The target was the IDEAL domain-containing protein from Peribacillus.

Target sequence: MSKKNSYTDLMKKTVMDRQKHNMNYMQNLFIDMLLNEVLLSHSLEKINVRIDHALDTKDEALFQQLSSEKAKLTKRLGT

Starting antibody Fv, with the heavy chain (HC) and light chain (LC) each numbered sequentially: VH: EVQLVESGGGLVQPKGSLKLSCAASGFTLSYHTMNWVRQAPGKGLEWVARIMSKSRGGVTYYADSVKDRFTISRDDSQSMLYLQMNNLKTEDTAMYYCVRFLSNYWGQGTSVTVSS VL: DIQMTQSPASLSASVGETVTITCRASGNDVSLLAWFQQKQGKSPQLLVYNTDILLDGVPSRFSGSGSGTQYSLKINSLQPEDFGSYYCQHIQLNSSTFGGGTKLEIK

Modelled complex:
Amino acid sequence: MSKKNSYTDLMKKTVMDRQKHNMNYMQNLFIDMLLNEVLLSHSLEKINVRIDHALDTKDEALFQQLSSEKAKLTKRLGT
Amino acid sequence: EVQLVESGGGLVQPKGSLKLSCAASGFTLSYHTMNWVRQAPGKGLEWVARIMSKSRGGVTYYADSVKDRFTISRDDSQSMLYLQMNNLKTEDTAMYYCVRFLSNYWGQGTSVTVSS
Amino acid sequence: DIQMTQSPASLSASVGETVTITCRASGNDVSLLAWFQQKQGKSPQLLVYNTDILLDGVPSRFSGSGSGTQYSLKINSLQPEDFGSYYCQHIQLNSSTFGGGTKLEIK
Repeated sequence: MSKKNSYTDLMKKTVMDRQKHNMNYMQNLFIDMLLNEVLLSHSLEKINVRIDHALDTKDEALFQQLSSEKAKLTKRLGT
Repeated sequence: EVQLVESGGGLVQPKGSLKLSCAASGFTLSYHTMNWVRQAPGKGLEWVARIMSKSRGGVTYYADSVKDRFTISRDDSQSMLYLQMNNLKTEDTAMYYCVRFLSNYWGQGTSVTVSS
Repeated sequence: DIQMTQSPASLSASVGETVTITCRASGNDVSLLAWFQQKQGKSPQLLVYNTDILLDGVPSRFSGSGSGTQYSLKINSLQPEDFGSYYCQHIQLNSSTFGGGTKLEIK
């Protein structure tokens, strides 16, 4: 009856746990990138609706403000 | 307005090839991750392929069921997305949708039928 | 690829009832989870992304929840326009999987 809880077995487990942690970290980074793309895209859709409204009501100040915000969001999406 | 219009579907024999196109308008395609999703008649949705935005290197990913047979590509200068389908099988029969990742922007679909 | 088990496959309910649709992931990896509604003959419509964030314009009677391997879509006070098919989507960078779908029919 040999025990399988040798020092070598403990070392293997520790390495496997670190590898799993690193994979989850990298997946988190990629998932955050994908989510940011989605959030920025939805924000652009909302601001476009507000821009159309500002044009329909001839609200020049609001139009200029929203156009500036749109430009900033578009730049963030393209990076 | 945002539009996605698929084309290139049709009837094809097993082991044949077909290239689907998706014309994108109303947005800058290069900023967006794009997908192909399919739906067999009377069945559920199945993700087929993804191509990341230009800023993320345009990296491609495939469902296991189509890997090594299908190739997703993009031409951002012409606002086109493509799906090259090779070695087609009867189980590839479906409506194919061009989709902007995780959005309400889906094309109307193009039908592919793989039959003898 | 992660397998998604969606249940029930079909569900009958009356207007005004509350229903819950569930998805179980085969793995416990970090992912995005989304819910779609598909009316017959139409393209799917996004309802919820990142587990519990409602897309603008989606009625507040829809709510998403879950973590790990268990996710749910709850529809309070069903309306006639809520009947159709529902799909969860489990999204990782290098893969994506839809659940098998739930057909929600009027009783």

Nothing was measured in an assay, and every structure and effect on binding below was predicted by a model.

With LC L32->D, the binder's predicted association with the target deteriorated sharply. This CDR-L1 leucine had rested against target I31 and L35, and the mutant could not be placed reliably. Aspartate is shorter and charged, so it probably gave up hydrophobic contact while paying to shed its water beside two aliphatic side chains.

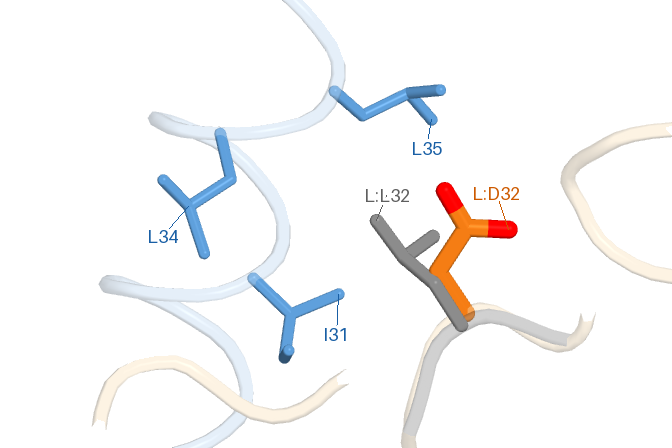
LC L32->D, overlaid on the earlier pose by target I31, L34 and L35, with the old side chain gray, the new one orange and target residues blue. Only one of the repeated predictions is pictured each time, with dashes for its possible hydrogen bonds; a bond that most other predictions lack is treated as absent in the text.

In silico, the HC S55->L mutant's affinity declined relative to the parent sequence, which was still the starting design. The CDR-H2 serine had lain against T79, the target's last residue. No dependable pose emerged for leucine, but the site may suit a small polar group better than a bulky nonpolar one.

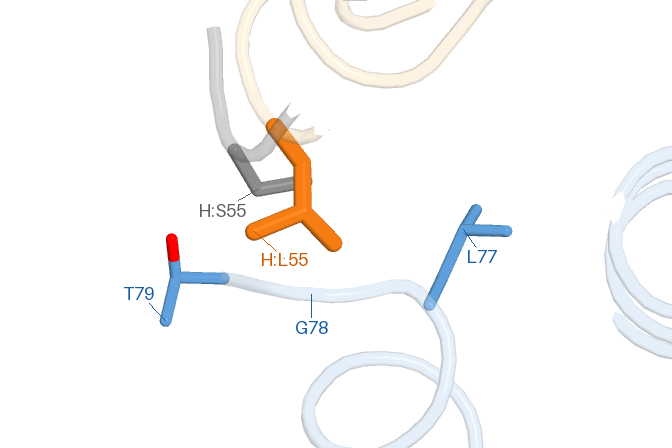
HC S55->L beside target L77, G78 and T79.

The mutant combining HC Y31->R and LC N50->V was scored against the parent sequence, and its predicted binding was judged worse. The CDR-H1 tyrosine had covered target L77 and G78, while the CDR-L2 asparagine had touched target L35. With an uncertain pose and swaps at separate sites, neither could be singled out.

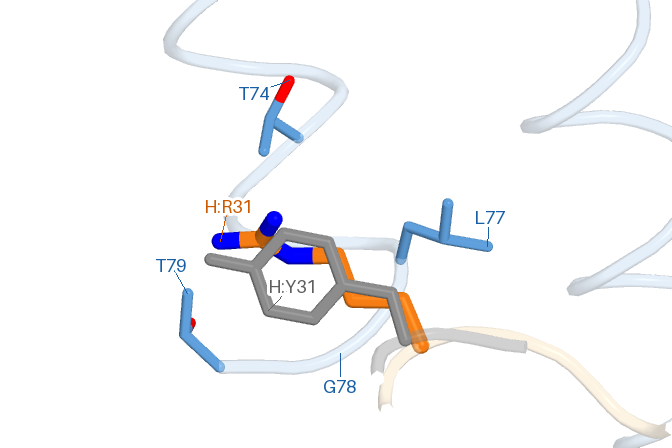
HC Y31->R near target T74, L77, G78 and T79.

The modelled interaction of the LC Y49->I mutant lost strength against the parent sequence. Although it belonged to the framework, this tyrosine had spread across target L35, V38, L39 and H42. The mutant's placement was unresolved, but a compact, branched isoleucine would plausibly cover less of that stretch of helix than a flat ring.

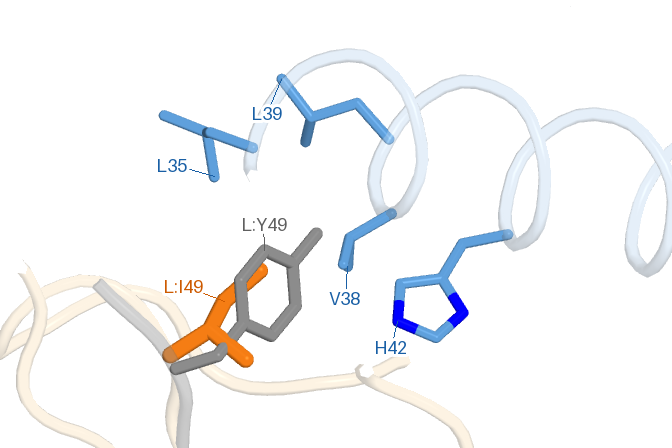
LC Y49->I, overlaid on the earlier pose by target L35, V38, L39 and H42.

Relative to the parent sequence, pairing LC S31->D with LC I91->E was predicted to strongly disfavor complex formation. Both original residues, in CDR-L1 and CDR-L3 respectively, had only grazed target I31, and the mutant had no trustworthy pose. Bringing two carboxylates toward a hydrophobic side chain was a likely cost, though their shares could not be separated.

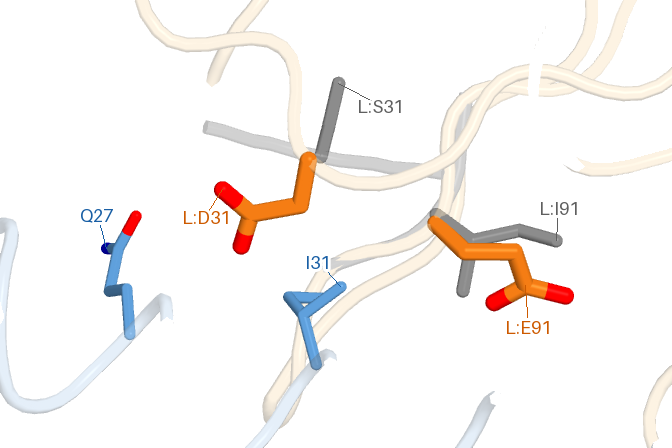
LC S31->D and LC I91->E, overlaid on the earlier pose by target Q27 and I31.

With LC Y49->L, the computed association weakened. The model could not settle on a replacement for the tyrosine's contacts with target L35, V38, L39 and H42. Since leucine and isoleucine both fell short, hydrophobicity alone seemed insufficient here, and the ring's breadth or its hydroxyl probably mattered.

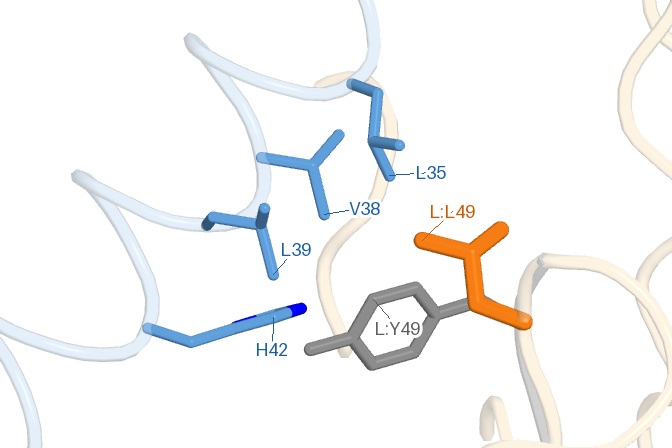
LC Y49->L, overlaid on the earlier pose by target L35, V38, L39 and H42.

In silico, the HC Y31->N mutant's affinity improved, and it became the parent sequence. Tyrosine had touched target L77 and G78, whereas asparagine kept only L77. The contacts did not explain the gain, but they suggested that a large ring was not essential at this end of the target.

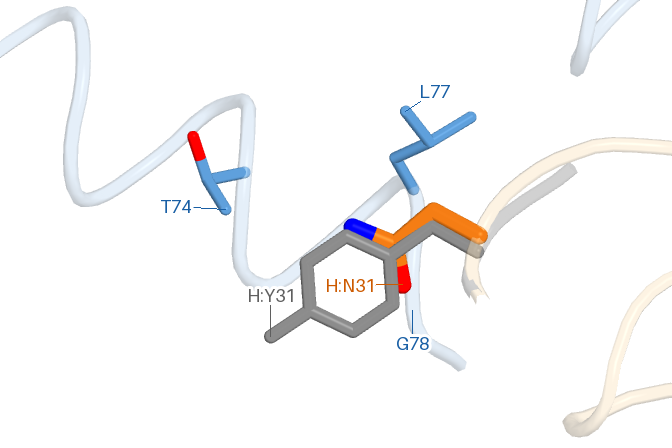
HC Y31->N beside target T74, L77 and G78.

The mutant carrying HC T33->V and HC R56->M was judged far worse in predicted binding than the new parent sequence. The CDR-H1 threonine had hydrogen-bonded to target E37 through both backbone and side chain. The CDR-H2 arginine had leaned on target M33 and bonded to the backbone of target T79. No reliable pose was found. Valine resembles threonine in shape but lacks its hydroxyl, and methionine lacks arginine's donors, so lost hydrogen bonding at either site could have contributed.

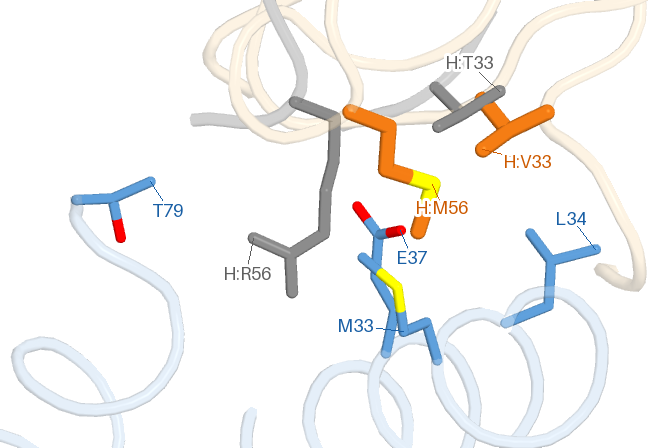
HC T33->V and HC R56->M among target M33, L34, E37 and T79.

With HC S53->K and HC R56->Y together in CDR-H2, the modelled interaction gained strength, and both swaps entered the parent sequence. Serine had scarcely reached target E37, but the longer lysine lay along it and hydrogen-bonded to the backbone of target L77. Tyrosine kept contact with target M33 and bonded to its backbone instead of that of T79. HC S55 now bonded to the target T79 backbone, and the HC L102 backbone to target H42. This richer polar network may have accounted for the gain, though this mutant could not divide the credit.

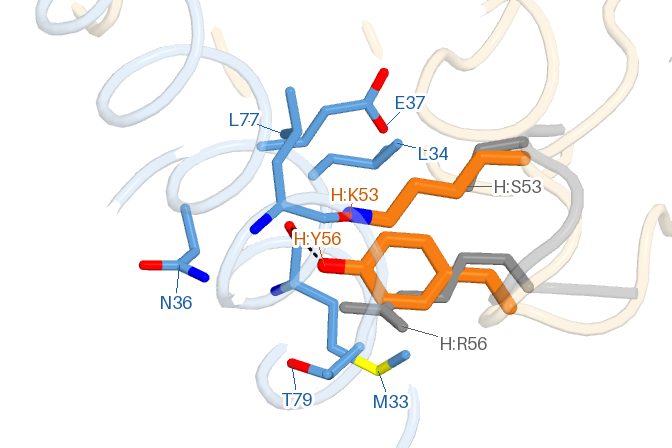
HC S53->K and HC R56->Y among target M33, E37, L77 and T79.

Relative to the parent sequence, LC S31->L with LC I91->Y was expected to disfavor the complex heavily. Both old residues had been at the fringe of target I31. Leucine now pressed against target Q27 and I31, while tyrosine merely brushed target L34. Meanwhile, LC V30 lost its contacts with target Q27, N28 and I31. The added bulk seemed to displace a useful neighbor, a reminder that a lightly contacting position need not have room to spare.

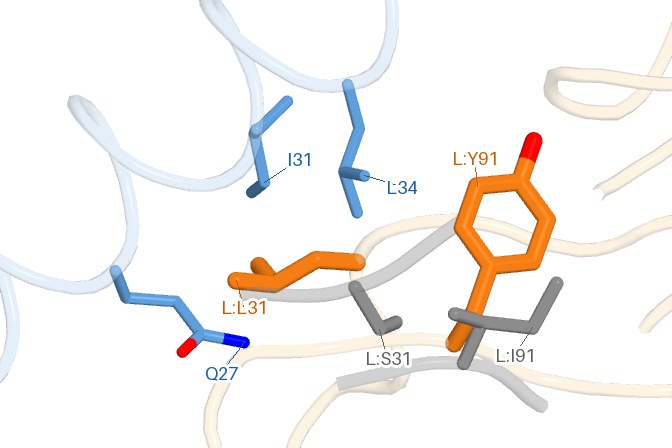
LC S31->L and LC I91->Y near target Q27, I31 and L34.

With LC V30->R, the predicted association improved, and the swap was carried forward. The CDR-L1 valine had touched target Q27, N28 and I31. Arginine kept the latter two and formed a salt bridge with target D32, while HC T33 gained contact with target L34. Arginine probably suited this border because its aliphatic stem could lie against the isoleucine while its charged tip reached the acid.

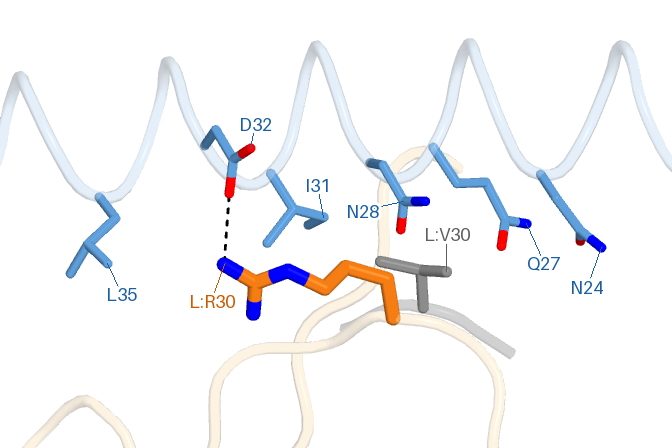
LC V30->R among target Q27, N28, I31 and D32.

In silico, the affinity of the mutant with LC Y49->L and LC D56->A fell steeply below that of the parent sequence. The tyrosine had covered target V38, L39 and H42, and the CDR-L2 aspartate had formed a salt bridge with target K46. The new pose was uncertain. The leucine swap alone had cost less in an earlier background, hinting that the charge pair mattered too, although the alanine swap was never tested alone.

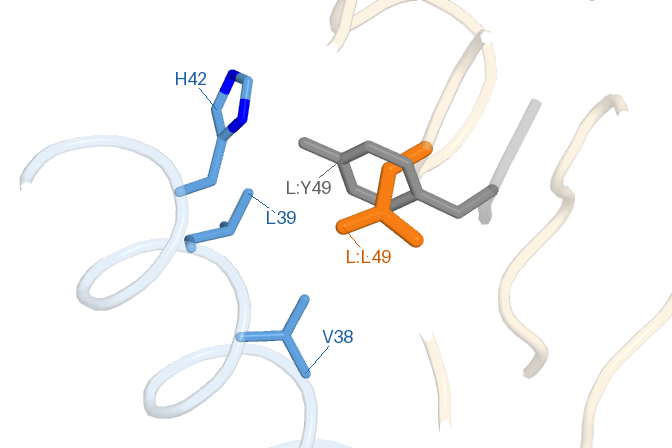
LC Y49->L beside target V38, L39 and H42.

The HC K53->S mutant's computed binding was judged worse than that of the parent sequence. Restoring serine left only a marginal touch on target E37 and removed the bond to the target L77 backbone. A new bond from HC S55 to the target G78 backbone apparently did not compensate. Because HC Y56 stayed in place, this reversal isolated a benefit of lysine, probably owed to its reach and its donor group.

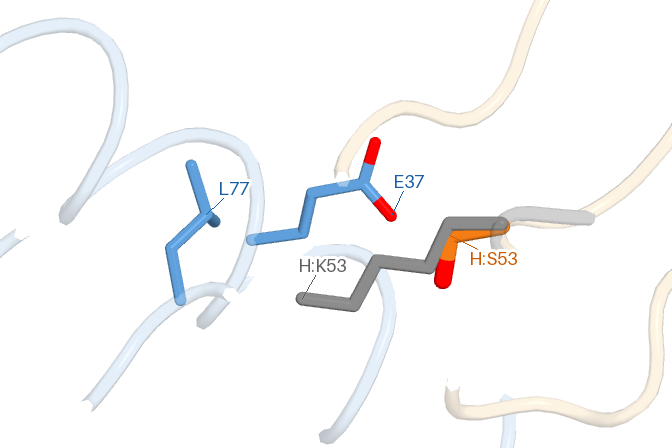
HC K53->S beside target E37 and L77.

The modelled interaction of the LC L93->F mutant kept about the strength of the parent sequence, and the swap was not retained. The CDR-L3 leucine had met target Q27 and F30. Phenylalanine added target I31, but HC T33 lost touch with target L34. The site seemed to accept either hydrophobic side chain, with no net reward for the larger.

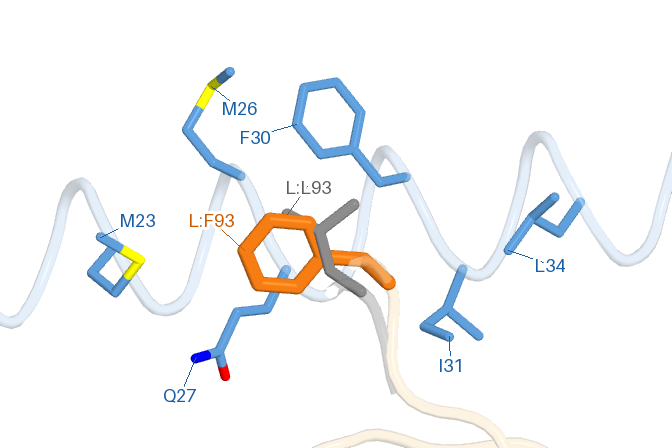
LC L93->F near target Q27, F30 and I31.

Relative to the parent sequence, LC L32->I was predicted to leave complex formation essentially unaffected, so leucine stayed. Both isomers nestled against target I31 and L35. Set beside the aspartate result, this suggested that nonpolar character mattered more here than the exact branching.

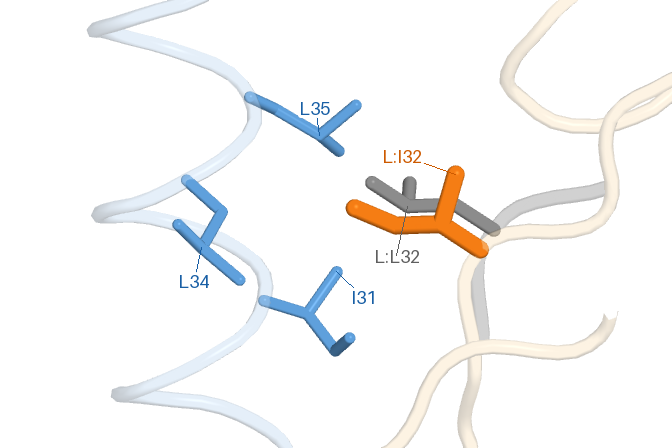
LC L32->I beside target I31, L34 and L35.

With HC F101->L and LC L32->Y, the predicted association deteriorated greatly. The CDR-H3 phenylalanine had bridged target L34 and V38, whereas leucine met F30 and L34. The tyrosine added target L34 to the I31 and L35 contacts of its predecessor. The whole pose shifted, and HC T33 lost its hydrogen bonds to target E37 and its contact with L34. HC N31 picked up target T74 and G78, and HC H32 bonded to target E37, apparently without making up the loss. Redistributing bulk at the center probably pulled the binder out of register, though neither swap was isolated.

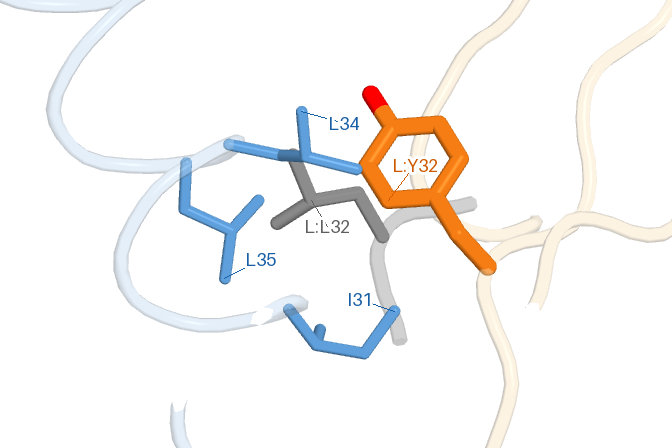
LC L32->Y beside target I31, L34 and L35.

In silico, the mutant with HC N31->Y and HC R50->M improved in affinity and became the parent sequence. Asparagine had touched only target L77, while the restored tyrosine spanned T74, L77 and G78. In CDR-H2, arginine had hardly met target L34, whereas methionine settled against both F30 and L34. HC M52 and HC Y61 also gained target F30, and HC Y56 gained target E37, although LC R30 lost some contact with target N28. Exchanging a charge for a flexible nonpolar chain plausibly completed a hydrophobic cluster. Asparagine's earlier advantage over tyrosine also pointed toward methionine, but the background had changed and methionine was not tested alone.

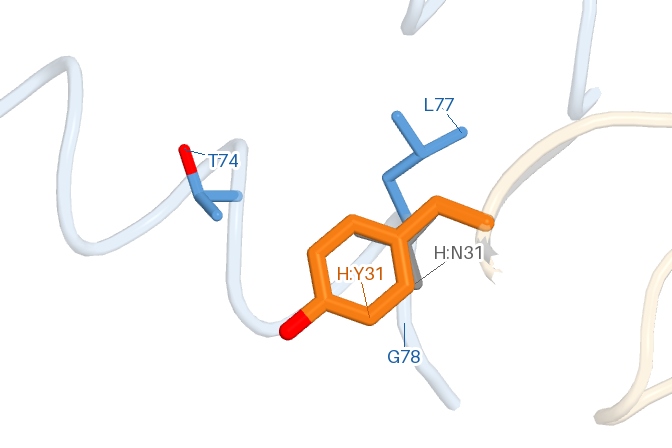
HC N31->Y beside target T74, L77 and G78.

The mutant pairing HC T33->H with LC S31->L was judged far worse in predicted binding than the parent sequence. Histidine still touched target E37 but lost threonine's hydrogen bonds to it and its contact with target L34. Leucine, like serine, only skimmed target I31. HC M50 came away from target F30 and L34, and HC M52 from L34. HC K53 gained a salt bridge and HC Y56 a hydrogen bond with target E37, and LC Y49 regained target L35, but these seemed insufficient. The larger histidine may have pried the hydrophobic cluster open, although the leucine could not be excluded as a cause.

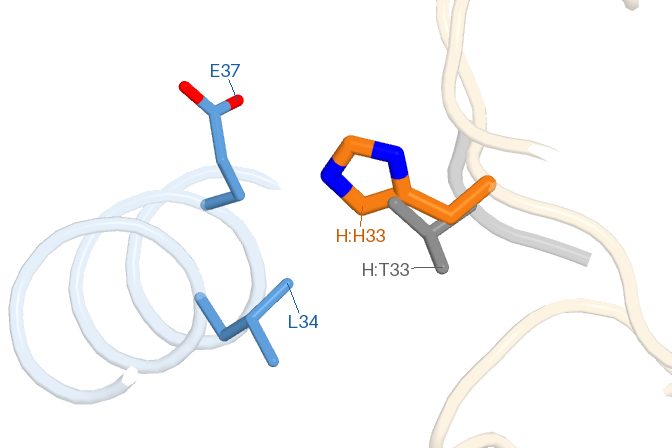
HC T33->H beside target L34 and E37.

The best design differed from the start by HC R50->M, HC S53->K, HC R56->Y and LC V30->R, with HC Y31 back as it began. It was predicted to bind far better than the start, through a confidently modelled interface.

Final sequence: VH: EVQLVESGGGLVQPKGSLKLSCAASGFTLSYHTMNWVRQAPGKGLEWVAMIMKKSYGGVTYYADSVKDRFTISRDDSQSMLYLQMNNLKTEDTAMYYCVRFLSNYWGQGTSVTVSS VL: DIQMTQSPASLSASVGETVTITCRASGNDRSLLAWFQQKQGKSPQLLVYNTDILLDGVPSRFSGSGSGTQYSLKINSLQPEDFGSYYCQHIQLNSSTFGGGTKLEIK

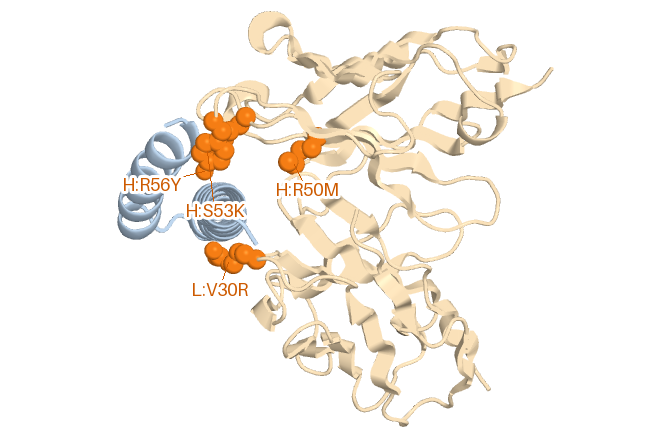
The final complex, with the target pale blue, the binder pale orange and side chains that differ from the start as orange spheres.

Overall, the predictions favored nonpolar cover for the helical face formed by target F30, I31, L34, L35, V38 and L39. HC M50, M52 and F101 supplied it around target L34, with HC Y61 and LC L93 on target F30 and HC L102 on target V38. LC position 32 accepted leucine or isoleucine, LC position 93 accepted leucine or phenylalanine, and LC position 49 preferred tyrosine to either aliphatic replacement.

Around that face, the predictions favored well-placed polar partners. These were a small hydroxyl at HC T33 for target E37, a long donor at HC K53 for the target L77 backbone, and a long cation at LC R30 for target D32. The best design also kept HC S55 against target T79, HC Y56 against target M33, and LC D56 paired with target K46. HC R100 and Y105 engaged target E45, though neither was varied. HC position 31 accommodated asparagine or tyrosine.

The predictions argued against acids beside target I31 and L35, leucine at HC position 55, and aliphatic replacements for LC Y49. On the weaker evidence of paired swaps, they also discouraged extra bulk at LC positions 31 and 91, redistributing bulk between HC position 101 and LC position 32, and any change that cost HC T33 its hydrogen bonds to target E37.